Researcher: The target is the arginine repressor from Porphyromonas: MATKKEIRQALICRLIRNNDVPNQKTLRELLLINGISATQATISRDMYELNITKDRYSREDISCYRMPSEQARATQDVFRVMGTKGFRSIHYSGSFVVLKTRSGYAHSICVDIDSIANNAIVGTIAGNDTILVIPADGVSREEVVSVLAQIIPELARAN

The starting design is a 64-residue minibinder: DKPYSVDLRIYEEDNTLNLDIYLYDKNGKYLMTRDFAYDLDEITDEDLEEIFDIIARVEYYKEN

Predicted structure:
Amino acid sequence: MATKKEIRQALICRLIRNNDVPNQKTLRELLLINGISATQATISRDMYELNITKDRYSREDISCYRMPSEQARATQDVFRVMGTKGFRSIHYSGSFVVLKTRSGYAHSICVDIDSIANNAIVGTIAGNDTILVIPADGVSREEVVSVLAQIIPELARAN
Amino acid sequence: DKPYSVDLRIYEEDNTLNLDIYLYDKNGKYLMTRDFAYDLDEITDEDLEEIFDIIARVEYYKEN
């Protein structure tokens, strides 16, 4: 029933809950002992998807991974604070919204935008560093930007 | 004033390149670390692009 990814990620969660895991090398070793082989990059992606991070309770404690349920509720994710990976700026042309990105990142941002269930955006088109956002008929620019802010937090911060 | 600050530490340990990104609140209180690890024997062009993007984003945020 469970996929290989689901099995691997469940084991990661179990290992983090039951052990003091200080780094990804140790986690990779524990996974291997339990019969799961994965690249370091795959494990990093799993950790990101599971929102597993480190925090410290005091300066004297060894920093270890914590499950999201064990983290402080007010803790912001560093990527959310710094903004969306690769996003640079927003521009407007008529009803269209144009997003500028770091070279090579337009497609991934489009995928995230397209994953939002909404009635404001018909679709997006990605170039190498540019996204054309196509709003639905009759939808205001402000409504489109409000939806985009769910993916691109910079748009909500009034920068 | 920005409500948060960030720092990046890059180091190699056991043939693994580690990027640790630290988040602090406006008062300097440590909030969290997000880390990435790349085995140097397995590193791809996509991984390198990800690494350079992380570096650039942290530097941009610190300067702006």

Where does it sit?

Modeller: Its third strand runs alongside target K54 and past Q24, S44 and Y48, while its sheet and helix cover the target's hydrophobic V78, F79 and M82. Every structure here, and every gain, loss or tie, is a computed estimate, not a measurement.

Researcher: The first step makes D35E, E50Q, D53Y and A56L.

Modeller: Binder D35, on the third strand, hydrogen-bonds to target Q24 and Y65; the three helix positions contribute little contact. The modelled interaction gets much weaker, with no reliable placement. Glutamate may overshoot aspartate's partners, though the edits aren't separated.

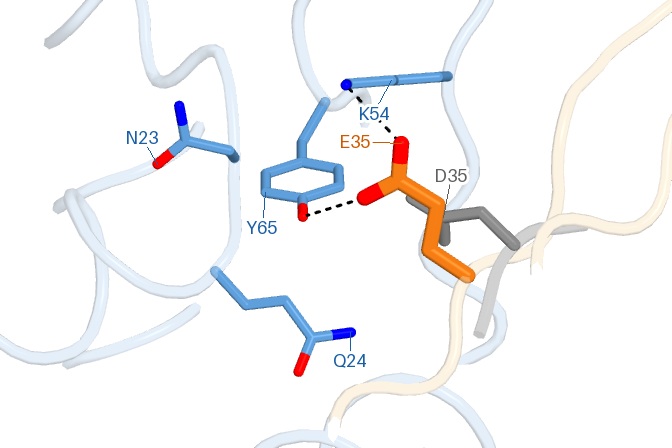
D35E near target Q24 and Y65, with the old side chain gray, the new one orange and target residues blue. In every panel, a dashed line is a polar contact in that particular model; the text counts only contacts that most of the models share.

Researcher: What about Y4L, Y30R, L31Q and E42L?

Modeller: Binder Y4 rests on target Q76 and V81, loop residue Y30 bonds to target K54's backbone, L31 grazes the surface, and E42 pairs with target R28. This ranks lower, and its position is uncertain. Removing two rings and a salt bridge could explain that.

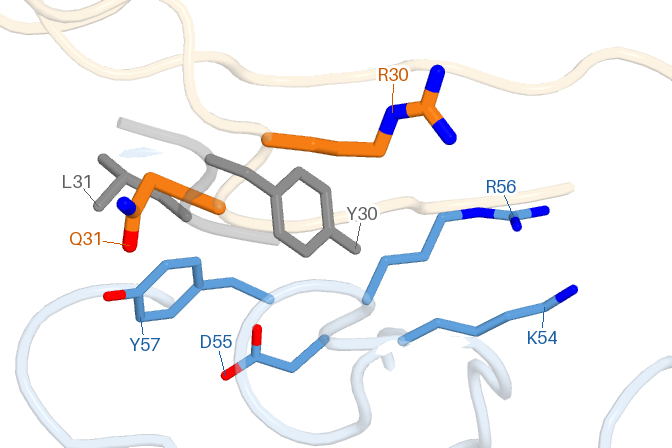
Y30R and L31Q beside target K54, D55 and R56.

Researcher: And V6S, R34E, F36L and D53E?

Modeller: Binder V6, R34 and F36 cover the target's hydrophobic patch, R34 also pairing with target D77; D53 is peripheral. The variant is far inferior by the score and has no dependable pose. Reduced cover and a charge reversal near D77 are plausible causes.

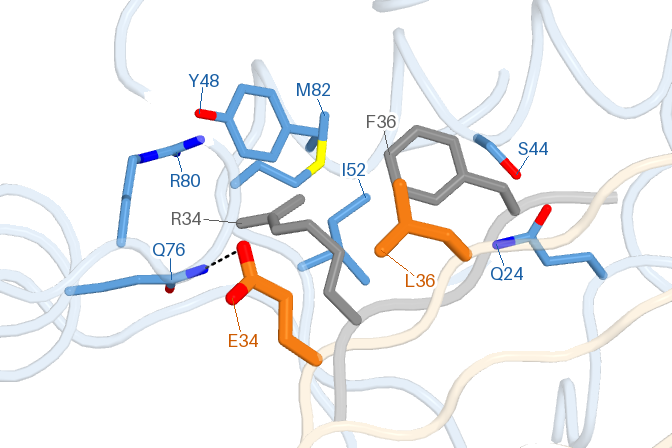
R34E and F36L near target S44, Y48 and M82.

Researcher: Next, D39I with E42D?

Modeller: Both original binder acids pair with target R28, and E42 also bonds to target Q40's backbone. The change is computed to be unfavorable, leaving the docking unresolved. Perhaps a shortened residue 42 cannot hold R28 alone.

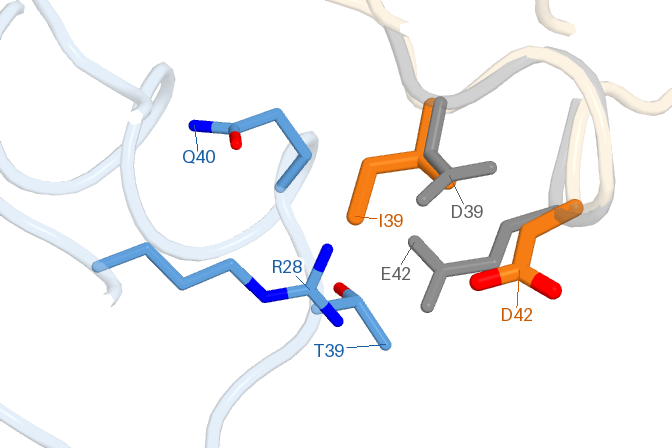
D39I and E42D, overlaid on the earlier pose, by target R28, T39 and Q40.

Researcher: D35L with E49T?

Modeller: Binder D35 has its hydrogen bonds to target Q24 and Y65, while helix residue E49 has no lasting partner. The pair ranks far lower, without a trustworthy pose. Leucine's side chain cannot hydrogen-bond, making it the likelier cause.

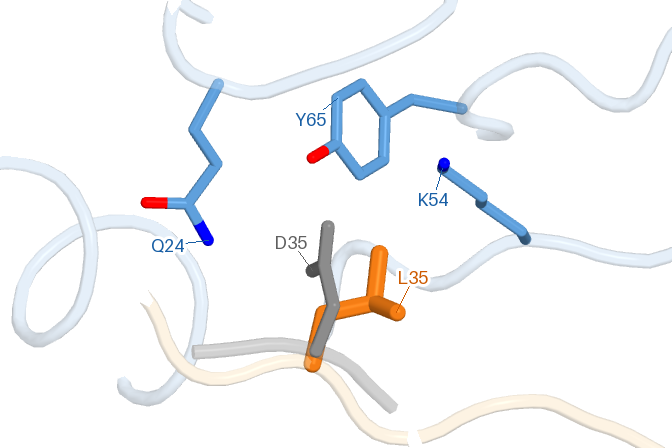
D35L, overlaid on the earlier pose, near target Q24 and Y65.

Researcher: How do M32V and T33R fare?

Modeller: On the third strand, binder M32 lies against target T53, T75 and V78, and T33 pairs backbones with target K54. The modelled interaction gets weaker and the placement doubtful. Arginine may be unwelcome beside that lysine, or branched valine may fit poorly.

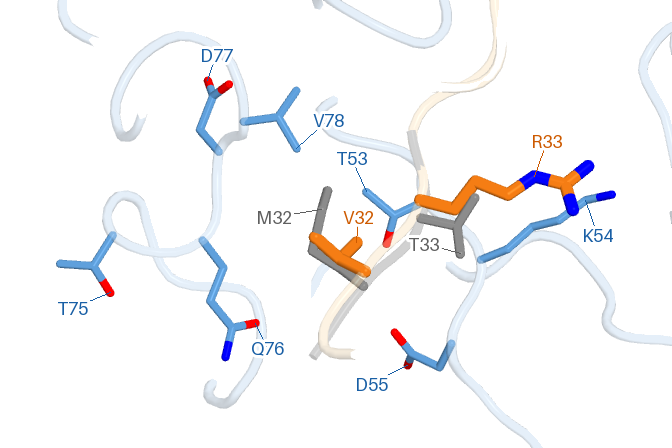
M32V and T33R near target T53, K54 and T75.

Researcher: A37R with D53S?

Modeller: Binder A37 touches target Q24 and Q40, its backbone bonding to S44; D53 skims target K85. The ranking is essentially unchanged. In a shifted pose, binder R37 adds a backbone bond to target A41 and S53 bonds to target E154, but binder R34 loses target D77. These may cancel, and neither edit is kept.

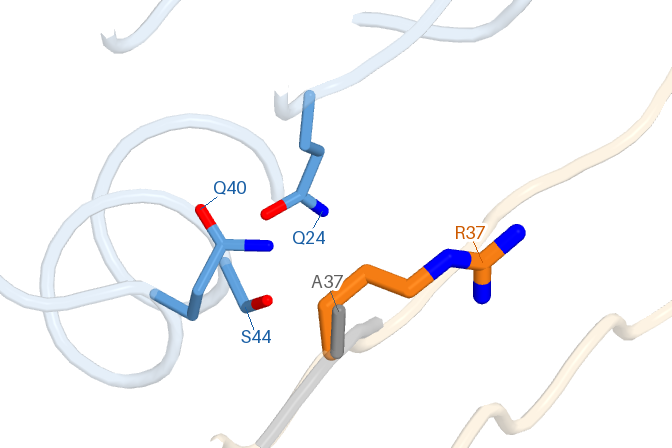
A37R by target Q24, Q40 and S44, with the old binder overlaid on the new pose.

Researcher: R34I with R57S?

Modeller: Binder R34 lies across target Y48, V78 and F79 and bonds to N51. From the helix, R57 reaches target F79 and K85. The result is inferior by the score, with no settled pose. Both replacements probably lack the reach to combine packing with hydrogen bonding.

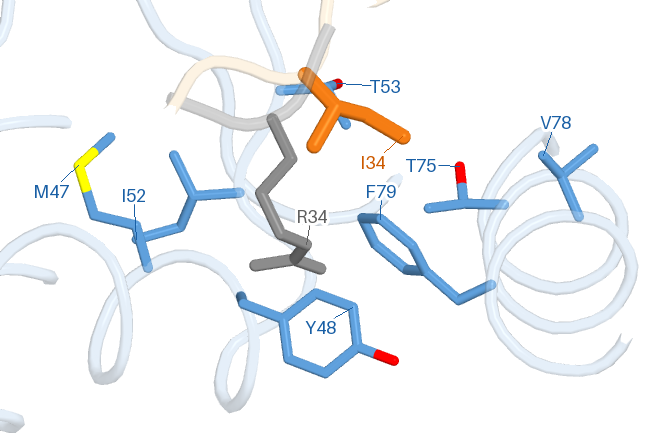
R34I near target Y48, V78 and F79.

Researcher: What of R34N, E50V, R57Q and Y61K?

Modeller: Those same arginines change, along with binder E50, which has no steady partner, and Y61, which covers target V81 and M82. This is computed to be strongly unfavorable, and no placement is convincing. Three side chains leaving the hydrophobic patch together may be too much.

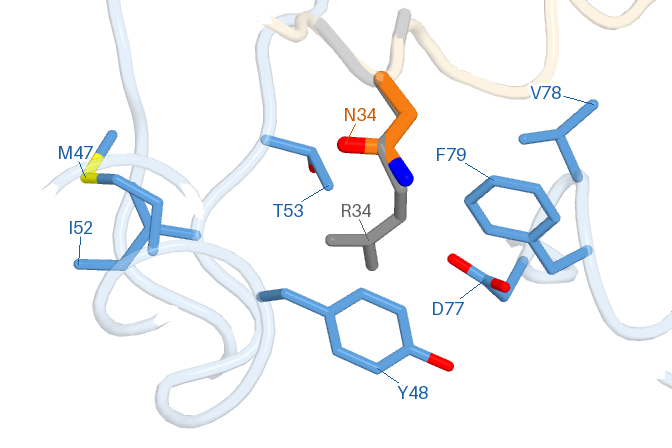
R34N, overlaid on the earlier pose, near target Y48, D77 and F79.

Researcher: D35Y with D47E?

Modeller: Binder D35 sits between target Q24 and Y65, and helix residue D47 pairs with target R45. The design ranks much lower, its pose uncertain. Longer, nonpolar and aromatic replacements at 35 have each accompanied large losses, suggesting a snug polar site.

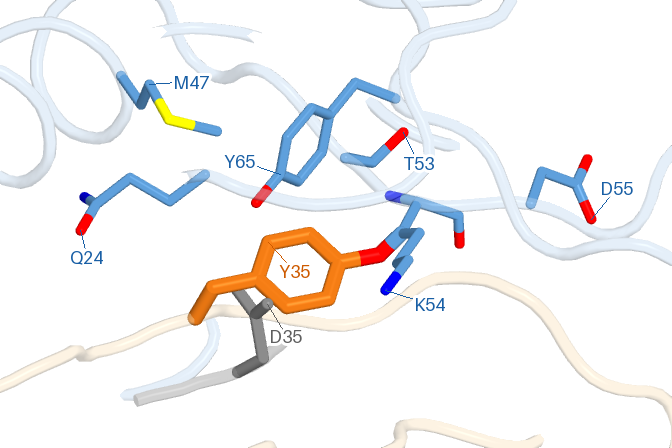
D35Y beside target Q24, K54 and Y65.

Researcher: N18E with T33Y?

Modeller: Binder N18, on the second strand, has no regular contact; T33 has its backbone bond to target K54. The modelled interaction gets stronger, and this becomes the running best. Binder Y33 lies against target K54 and makes a backbone bond to T53, while E18 stays out of contact. A ring along lysine's hydrocarbon stem is a plausible gain, although the added negative charge could contribute.

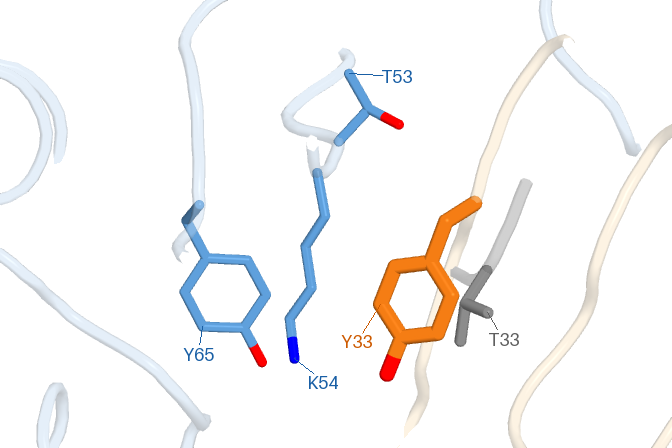
T33Y by target T53, K54 and Y65.

Researcher: On that background, M32N and D53S?

Modeller: Binder M32 now rests on target Q76 and D77, and D53 brushes target K85 and G86. The pair is superior by the score and joins the running best. Binder N32 hydrogen-bonds to target T53 and T75 and touches F79; S53 bonds to target E154. A small amide seems suited to those threonines, but the credit stays shared, since D53S previously came with another edit too.

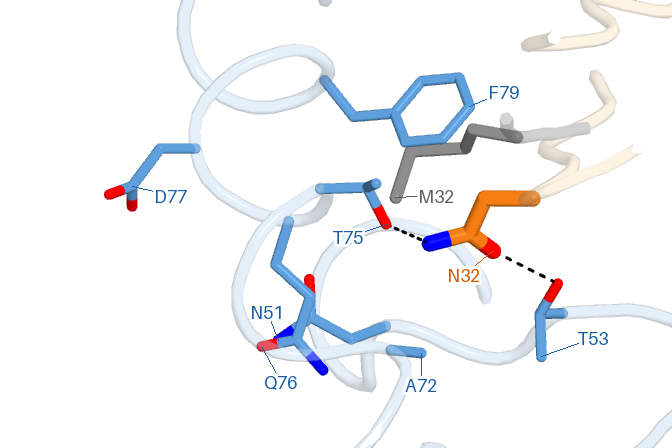
M32N near target T53, T75 and F79.

Researcher: R34Q with F36W?

Modeller: Binder R34 contacts target Y48, N51 and F79, while F36 lies on target S44 and Y48. The computed effect is about neutral, so neither is kept. The pose moves: binder Q34 bonds to target V78's backbone and W36 adds contact with target F79, but binder N32 loses its bond to target T75. It looks like an even trade.

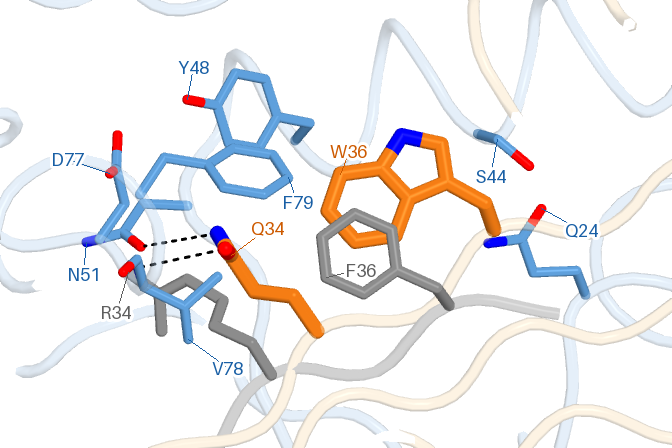
R34Q and F36W near target S44, Y48, V78 and F79.

Researcher: S53H with I54W?

Modeller: In the helix, binder S53 bonds to target E154, and I54 lightly touches target M82 and T84. The modelled interaction gets far weaker, with no credible pose. Two bulky rings may crowd the helix away from the target.

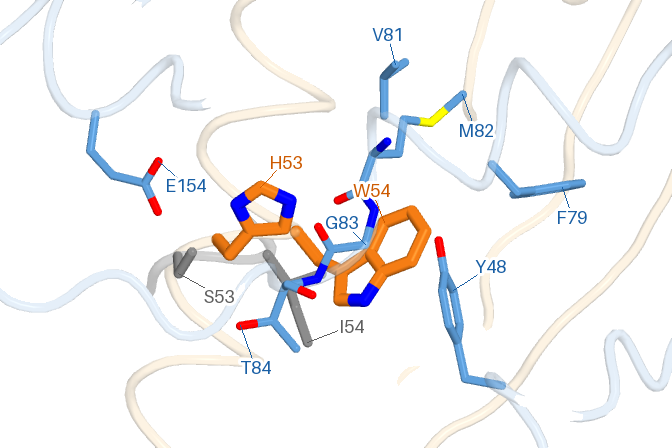
S53H and I54W, overlaid on the earlier pose, near target M82, T84 and E154.

Researcher: Y4V, D14W, R34M and R57N?

Modeller: Binder Y4 covers target T75 and V78, D14 grazes target K25, and R34 lies on target Y48 and F79. Binder R57 now bonds to several target backbone groups and pairs with E154. This ranks far lower and cannot be placed reliably. Asparagine is probably too short for that network, though any of the edits could matter.

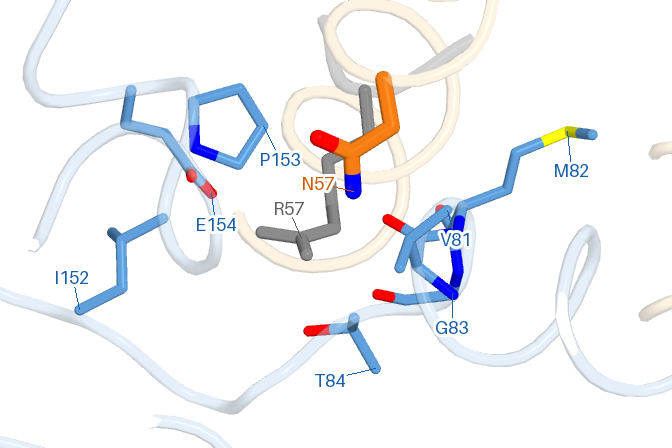
R57N, overlaid on the earlier pose, near target V81, G83 and E154.

Researcher: R34Q and F36W together with D39S and I51L?

Modeller: Binder R34 and F36 flank target Y48, D39 pairs with target R28, and helix residue I51 has no stable contact. The set is computed to be favorable, and all four enter the running best. Binder Q34 lies on target Y48 and F79, and W36 spans target S44, R45 and Y48. Binder L31 and N32 gain bonds to target Q71 and A72, respectively. Since the first two edits alone were neutral, D39S, I51L or both appear to matter. Their own contacts don't explain why: S39 gives up the salt bridge and L51 still has no partner.

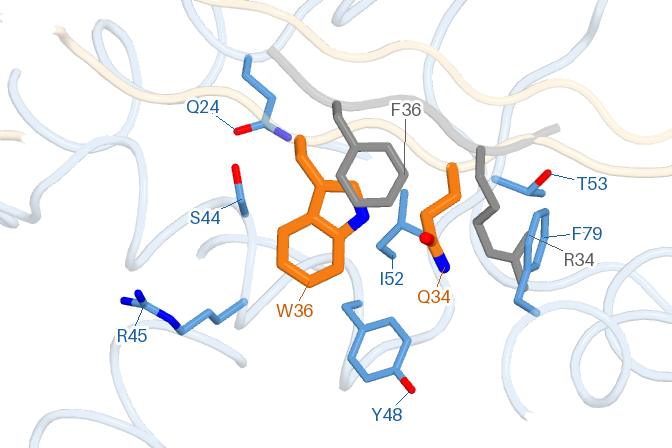
F36W and R34Q near target S44, R45, Y48 and F79.

Researcher: Y33R with R57K?

Modeller: Binder Y33 leans on target K54. Binder R57 now lies against target M82 and Y105 and bonds to G83's backbone and S108. The variant is markedly inferior by the score. The pose shifts, binder R33 puts positive charge beside target K54, and K57 only grazes target M82. Repulsion and the loss of arginine's multiple hydrogen bonds may both contribute.

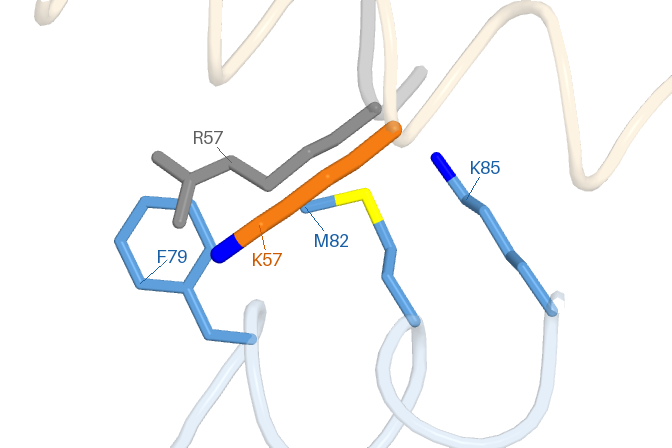
R57K near target F79, M82 and K85, with the old binder overlaid on the new pose.

Researcher: Which design is best overall?

Modeller: The one carrying N18E, M32N, T33Y, R34Q, F36W, D39S, I51L and D53S. It ranks far above the start, with a confidently predicted interface: DKPYSVDLRIYEEDNTLELDIYLYDKNGKYLNYQDWAYSLDEITDEDLEELFSIIARVEYYKEN

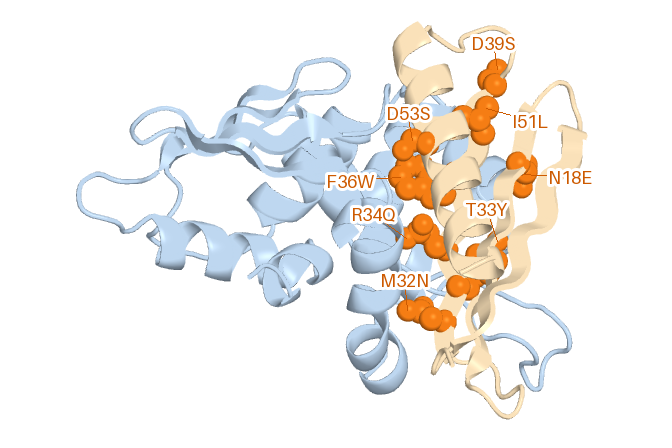
The final complex, target pale blue and binder pale orange, with changed side chains as orange spheres.

Researcher: So what does this target want?

Modeller: The predictions favor a binder strand that matches side chains to their surroundings: a small amide at 32 for target T53 and T75, a ring at 33 along target K54, and aspartate at 35 for target Q24 and Y65. Glutamine or arginine at 34 and an aromatic at 36 suit target Y48.

Around that strand, they favor binder Y4, V6, I21, L23, V58 and Y61 covering target V78, F79 and M82, acids at binder 42, 47 and 50 facing target R28 and R45, and arginine's reach at 57.

They disfavor replacing binder D35 or R57, putting arginine at 33, and adding bulk at 53 and 54 together. Each of these lessons is an inference from edits made in groups.